Scientist: The starting design is a 64-residue minibinder against a PRC-barrel domain-containing protein from Actinoplanes solisilvae.

Target: MRLTEIDGRRVMAAGTAVTVGRVAGVVIDPRQGIVVALRVKGAPSGDTLRWADVSGIGADAVMVASPDAVGEAVDRTAEILGTKHEFVGKRLLTDTGSDLGLVIDVAFDEQDGAVTALHTEDGRIGDADLIGCGSYGVVVRRHA

Starting design: SREQRENMTPEQQQEAYEQFVKEVEELQASGNATPEQFIRIYLKAAAILKEPLFEKITEIFLAL

Here is the predicted structure of the unmutated complex.
Amino acid sequence: MRLTEIDGRRVMAAGTAVTVGRVAGVVIDPRQGIVVALRVKGAPSGDTLRWADVSGIGADAVMVASPDAVGEAVDRTAEILGTKHEFVGKRLLTDTGSDLGLVIDVAFDEQDGAVTALHTEDGRIGDADLIGCGSYGVVVRRHA
Amino acid sequence: SREQRENMTPEQQQEAYEQFVKEVEELQASGNATPEQFIRIYLKAAAILKEPLFEKITEIFLAL
């Protein structure tokens, strides 16, 4: 799954077929390299859906058990949102002093939310561990 | 470069680290620094510094 593939998908409550809102972004913990939440627009209950509260991902929708799954950002998600955590548009920098270009997309596992690759203008980087993300770049350690 | 990193003494490592920190501080104090200038300093430091100094400069860079 890529950020560009999940963005704009409907968030739907199971059993009612009611659209709660739409995915407006993905919150990634840049130190752990995992998706912790989805940002949601158009939901009256809030703007944040914890990854653990996603019940399923289909081709057309993100499924939740109830509209109440969309709420306020708390705990680690709130901490991350207060930082320069967004990857797309930042330079991809290595622990060996290389600049791999601008990040254009992020791939993650649909099951556990683990980041599996960073996409740049020049290709896909799938053999790296995230170190962090700041105002000026995403720093990775490439596998030996 | 990688060859420089492998041949540096701990004292040379520490001196290089202190110089990179000074360059970052000077750029911040100028009020006129560009993102590219910070990235260039970081990439030079990343090519030269070993742990634990690499981790320290990375945390400085990510906090900018």

How does it sit?

Colleague: All structures and outcomes here are predictions from computer models of the interface, not measurements. The binder lays helices 3 and 4 against the target's strands and neighboring loops. Its I39, Y42, L43 and F61 gather around the target's L93, while P35, F38, I39, F61 and L64 surround the target's Y136. Binder residues E51 and E59 form salt bridges with the target's R141 and R31.

Scientist: What does I39Q do? That helix 3 isoleucine rests against the target's R91, L93 and Y136.

Colleague: The variant is expected to be a weaker binder. Glutamine keeps R91 and hydrogen-bonds to the backbone of Y136, but leaves L93, and the binder shifts. The new bond probably cannot repay the lost hydrophobic packing. The starting sequence remains the working design.

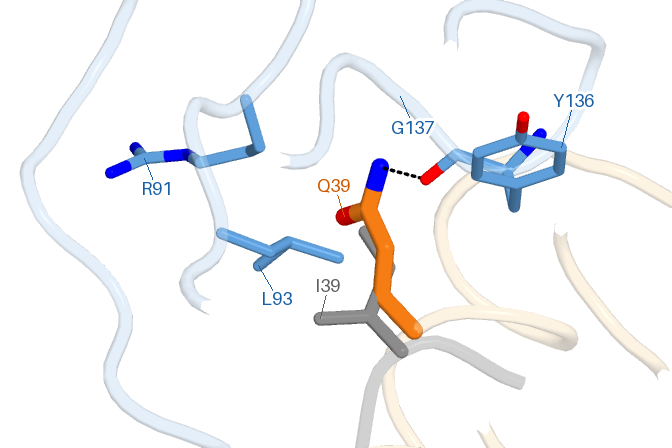
The binder's I39Q near target residues R91, L93 and Y136, with the old side chain gray, the new one orange and the target blue. Each close-up shows one of several predicted models, with close polar atoms joined by dashes; the discussion ignores those that don't recur across predictions.

Scientist: What about Y42Q with L62K? Y42 in helix 3 touches the target's L93 and V139, and L62 in helix 4 covers its G132 and C133.

Colleague: This pair is expected to be a much weaker binder, with no reliable placement on the target. Both mutations put polar groups where there was largely nonpolar packing, so either could be responsible.

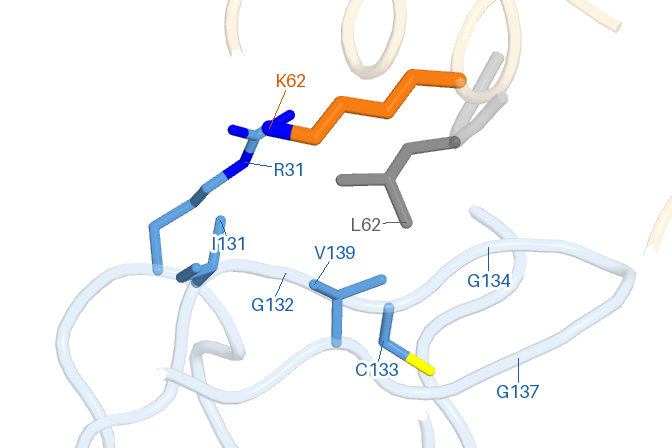
L62K overlaid on the earlier design's pose, near the target's G132, C133 and V139.

Scientist: Suppose I39F replaces the isoleucine against R91, L93 and Y136, while E59A replaces the helix 4 glutamate paired with the target's R31.

Colleague: Weaker binding is expected. F39 reaches R91 and Y136 but, like glutamine, misses L93, and A59 has no lasting contact. A few new contacts elsewhere do not compensate. The cost could come from the ring's shape, the missing salt bridge or both.

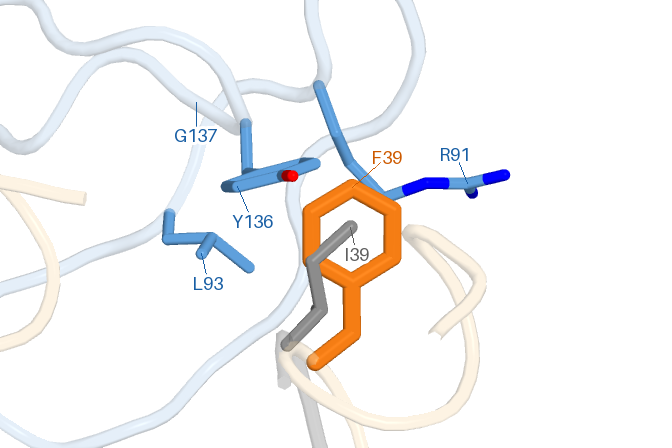
I39F beside the target's R91, L93 and Y136.

Scientist: And A47K? This helix 3 alanine only grazes the target's loop residues T96 and G97.

Colleague: That gives what is expected to be a stronger binder, and it becomes the working design. Lysine lies against G97, although the binder's Y42 loses touch with L93. The longer side chain probably covers loop surface that alanine could hardly reach.

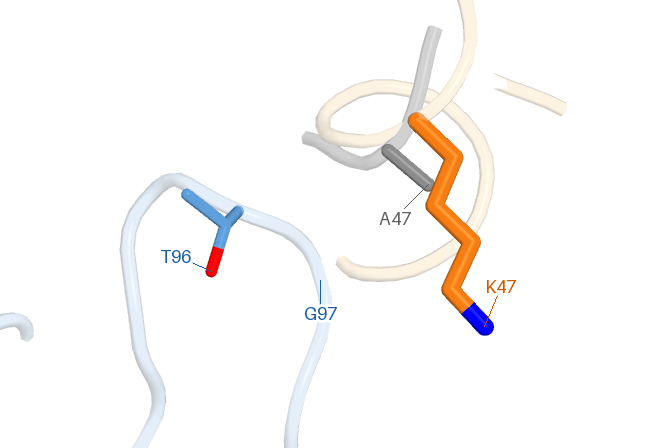
A47K next to the target's T96 and G97.

Scientist: With that lysine resting on G97, what does K47R do?

Colleague: Predicted binding is about the same, so lysine stays. Arginine keeps the packing and adds a hydrogen bond to the backbone of G97. Reaching the loop seems to matter more than that extra bond.

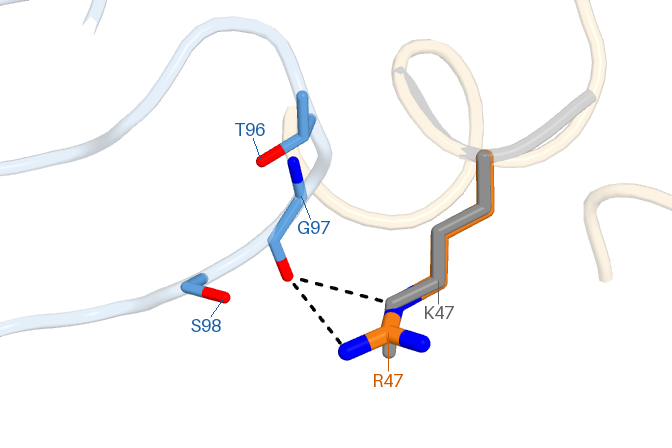
K47R alongside the target's T96, G97 and S98.

Scientist: How about E36A with F61Q? E36 in helix 3 has no regular partner, while F61 in helix 4 meets the target's L93, Y136 and V139.

Colleague: A far weaker binder is expected, and its position on the target is uncertain. Replacing a ring that spans three hydrophobic residues with a polar amide is the likelier cause, though the pairing leaves that unproven.

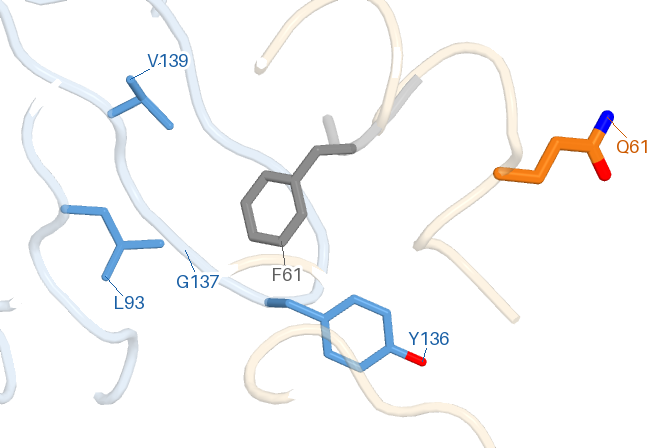
F61Q superimposed on the earlier design's pose, with the target's L93, Y136 and V139.

Scientist: Take L43A with L62P. L43 in helix 3 lies across the target's L93, G97 and S98, and L62 sits on G132 and C133.

Colleague: Together they are expected to make a much weaker binder, for which no dependable pose emerges. Alanine removes most of a packing side chain, and proline may distort the end of helix 4. Their effects cannot be separated.

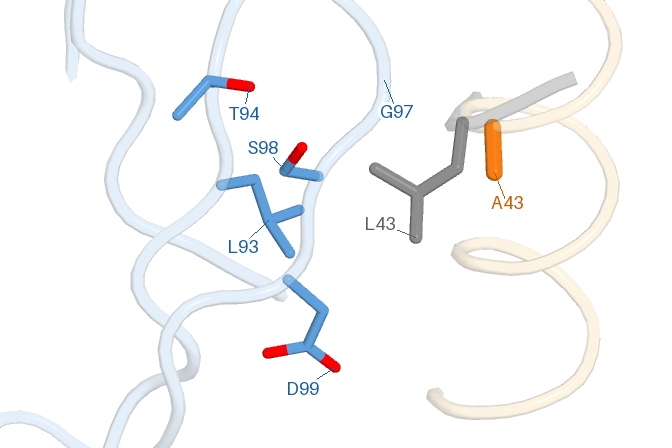
L43A placed on the earlier design's pose, near the target's L93, G97 and S98.

Scientist: What happens with E36I and E51D? E36 is free of steady contacts, and the binder's loop residue E51 only brushes R141 in the working design.

Colleague: This variant is expected to bind far more weakly, and it cannot be placed with confidence. Such sparse contacts do not explain so large a loss.

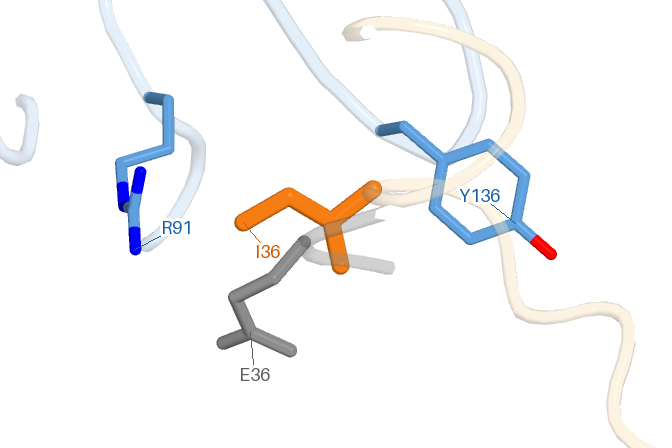
E36I overlaid on the earlier design's pose, with the target's R91 and Y136.

Scientist: And P35L with E51W? P35 in helix 3 leans on the target's Y136, and E51 has that glancing contact with R141.

Colleague: The prediction is a much weaker binder. L35 still touches Y136, but W51 finds no stable partner, the pose moves, and the binder's A46 leaves the target's T96. A bulky, uncharged ring may suit the spot beside R141 poorly, though the leucine could also contribute.

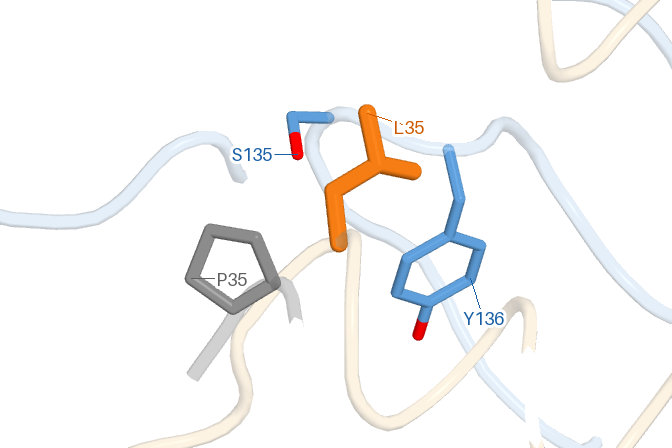
P35L near the target's S135 and Y136, with the old binder laid onto the new pose.

Scientist: What about N32D with Y42F? N32 is in a binder loop with no steady target contact, and Y42 now rests only on V139.

Colleague: This one is expected to be a stronger binder, and both mutations join K47 in the working design. F42 touches L93 as well as V139, while D32 stays unengaged. Elsewhere, the binder's R5 hydrogen-bonds to the backbone of D95, L43 reaches D99, and E51 regains its salt bridge with R141, though A46 leaves T96. Dropping the hydroxyl may help the ring settle on the hydrophobic patch, but neither mutation can be credited alone.

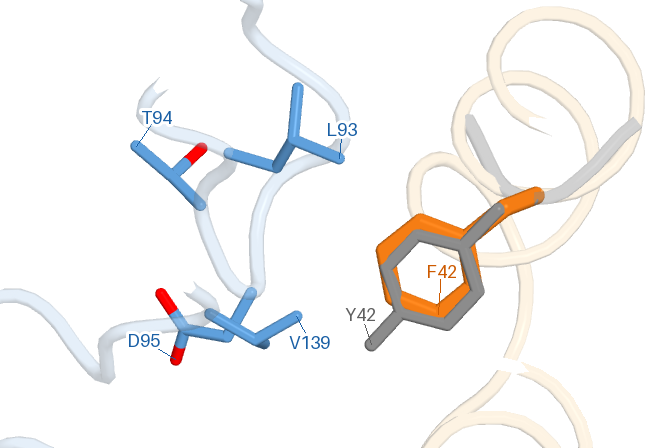
Y42F among the target's L93, T94, D95 and V139.

Scientist: Consider E59D with F61M. E59 pairs with R31, and F61 spans L93, Y136 and V139.

Colleague: Expect a far weaker binder. D59 loses the salt bridge, and M61 holds only Y136. Aspartate is probably too short, and methionine may lack the ring's breadth, so preserving charge and hydrophobicity is apparently not enough. How the loss divides between them is unclear.

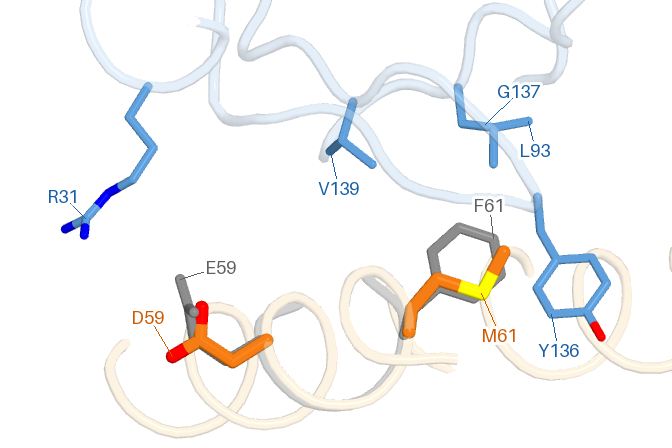
F61M and E59D with the target's R31, L93, Y136 and V139.

Scientist: What does P35I do by itself, at the proline touching Y136?

Colleague: It is expected to bind about as well as the working design, which keeps proline. Isoleucine also packs against Y136, suggesting that this contact does not require proline's ring.

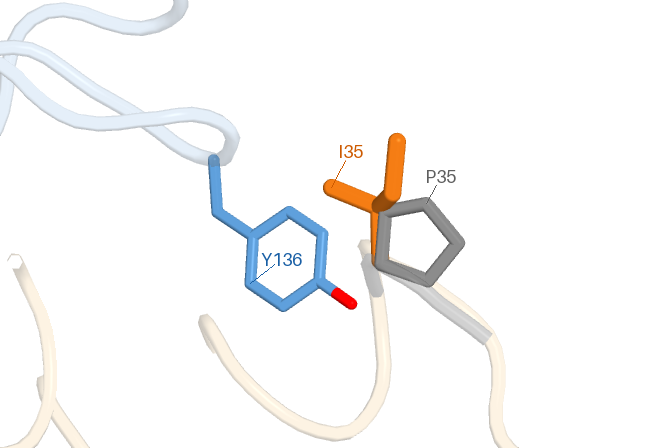
P35I beside the target's Y136.

Scientist: And L62Q? The leucine now covers V139 as well as G132 and C133.

Colleague: That single mutation is expected to yield a much weaker binder. Glutamine stays on G132 and C133 but loses V139, and the binder's contacts from R5 to D95 and from L43 to D99 disappear. The site seems to need nonpolar packing from within an intact helix, which would also fit the lysine and proline variants.

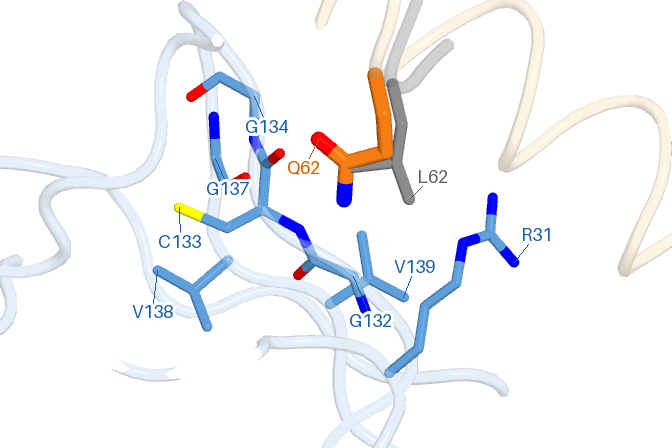
L62Q near the target's G132, C133 and V139.

Scientist: How does L43F fare? L43 currently touches L93, G97, S98 and D99.

Colleague: It is expected to be a weaker binder. Phenylalanine touches the same four residues, and A46 regains T96, but the binder's R5, K47 and F54 lose D95, G97 and I131, respectively. The larger ring may prop its neighbors away from the target.

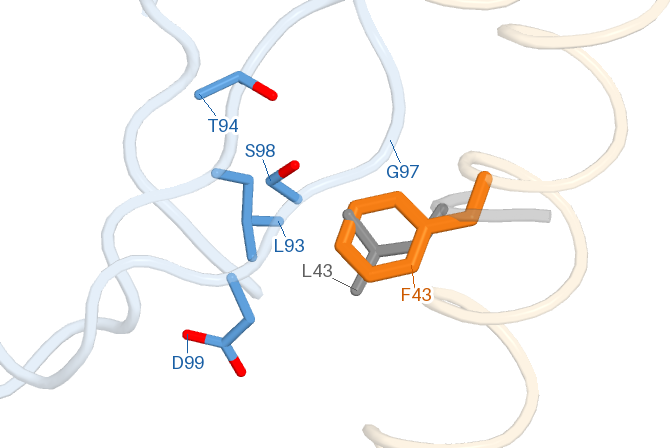
L43F against the target's L93, G97, S98 and D99.

Scientist: What about R5Q with F61H? R5 in helix 1 bonds to the backbone of D95, and F61 lies on L93, Y136 and V139.

Colleague: A much weaker binder is the expectation. Q5 has no lasting contact, H61 retains only Y136, and the binder's L62 comes off V139. Histidine's smaller, more polar ring probably covers the patch poorly, though both mutations remove contacts.

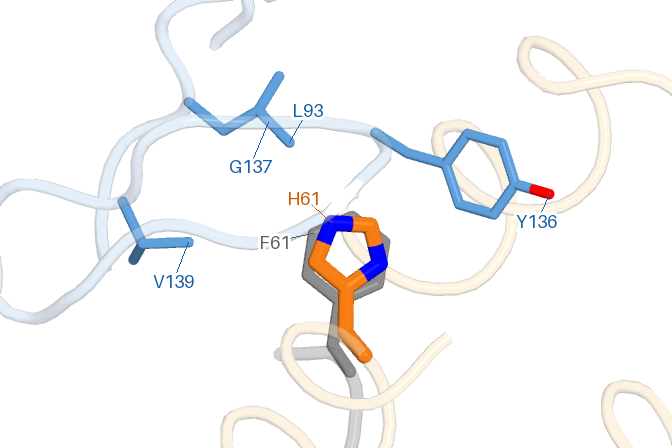
F61H with the target's L93, Y136 and V139.

Scientist: And R5M alone, at the arginine bonded to D95?

Colleague: Expected binding is essentially unchanged, and arginine stays. Methionine has no steady target contact, so the hydrogen bond appears dispensable. That points toward F61H as the main cost in the preceding pair.

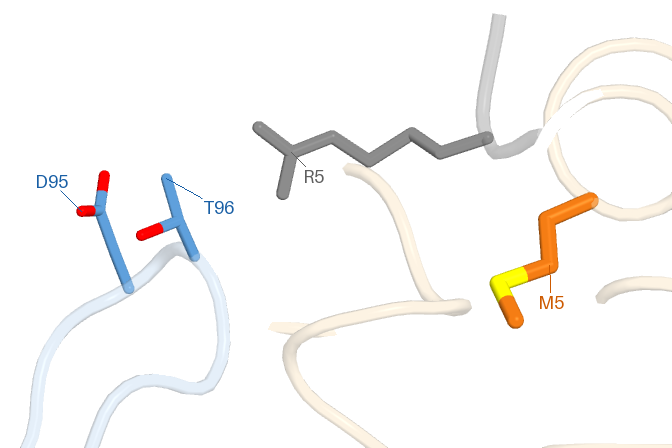
R5M near the target's D95 and T96.

Scientist: Which design comes out best overall?

Colleague: The one carrying N32D, Y42F and A47K. It has a confidently modeled interface and is expected to be a stronger binder than the starting design.

Final design: SREQRENMTPEQQQEAYEQFVKEVEELQASGDATPEQFIRIFLKAAKILKEPLFEKITEIFLAL

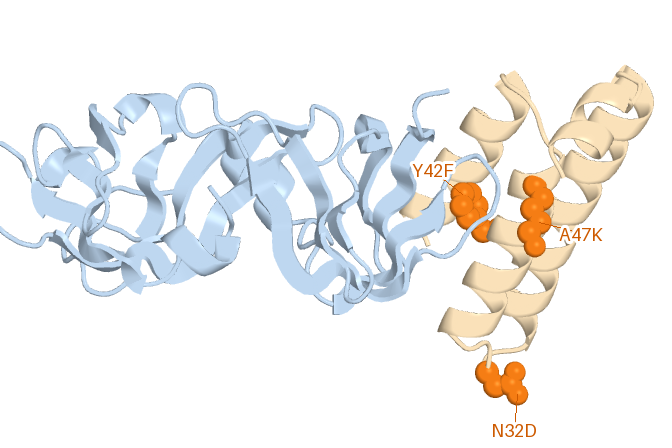
The final complex, with the target pale blue, the binder pale orange and the side chains that differ from the start as orange spheres.

Scientist: So what does this target want from a binder?

Colleague: The predictions favor well-fitted hydrophobic side chains from helices 3 and 4 over the target's L93, Y136 and V139. Single mutations support leucine at binder positions 62 and 43, and isoleucine at 39. Phenylalanine is favored at 61 and 42, though that evidence comes from paired mutations. At the edges, position 47 benefits from a long lysine or arginine reaching the target's G97, position 35 accepts proline or isoleucine, and position 5 can do without its hydrogen bond.

Glutamates at 51 and 59, facing the target's R141 and R31, look worth keeping, although neither is changed on its own. The predictions argue against polar replacements in the hydrophobic center, extra bulk at 43, and trading close packing for a new hydrogen bond.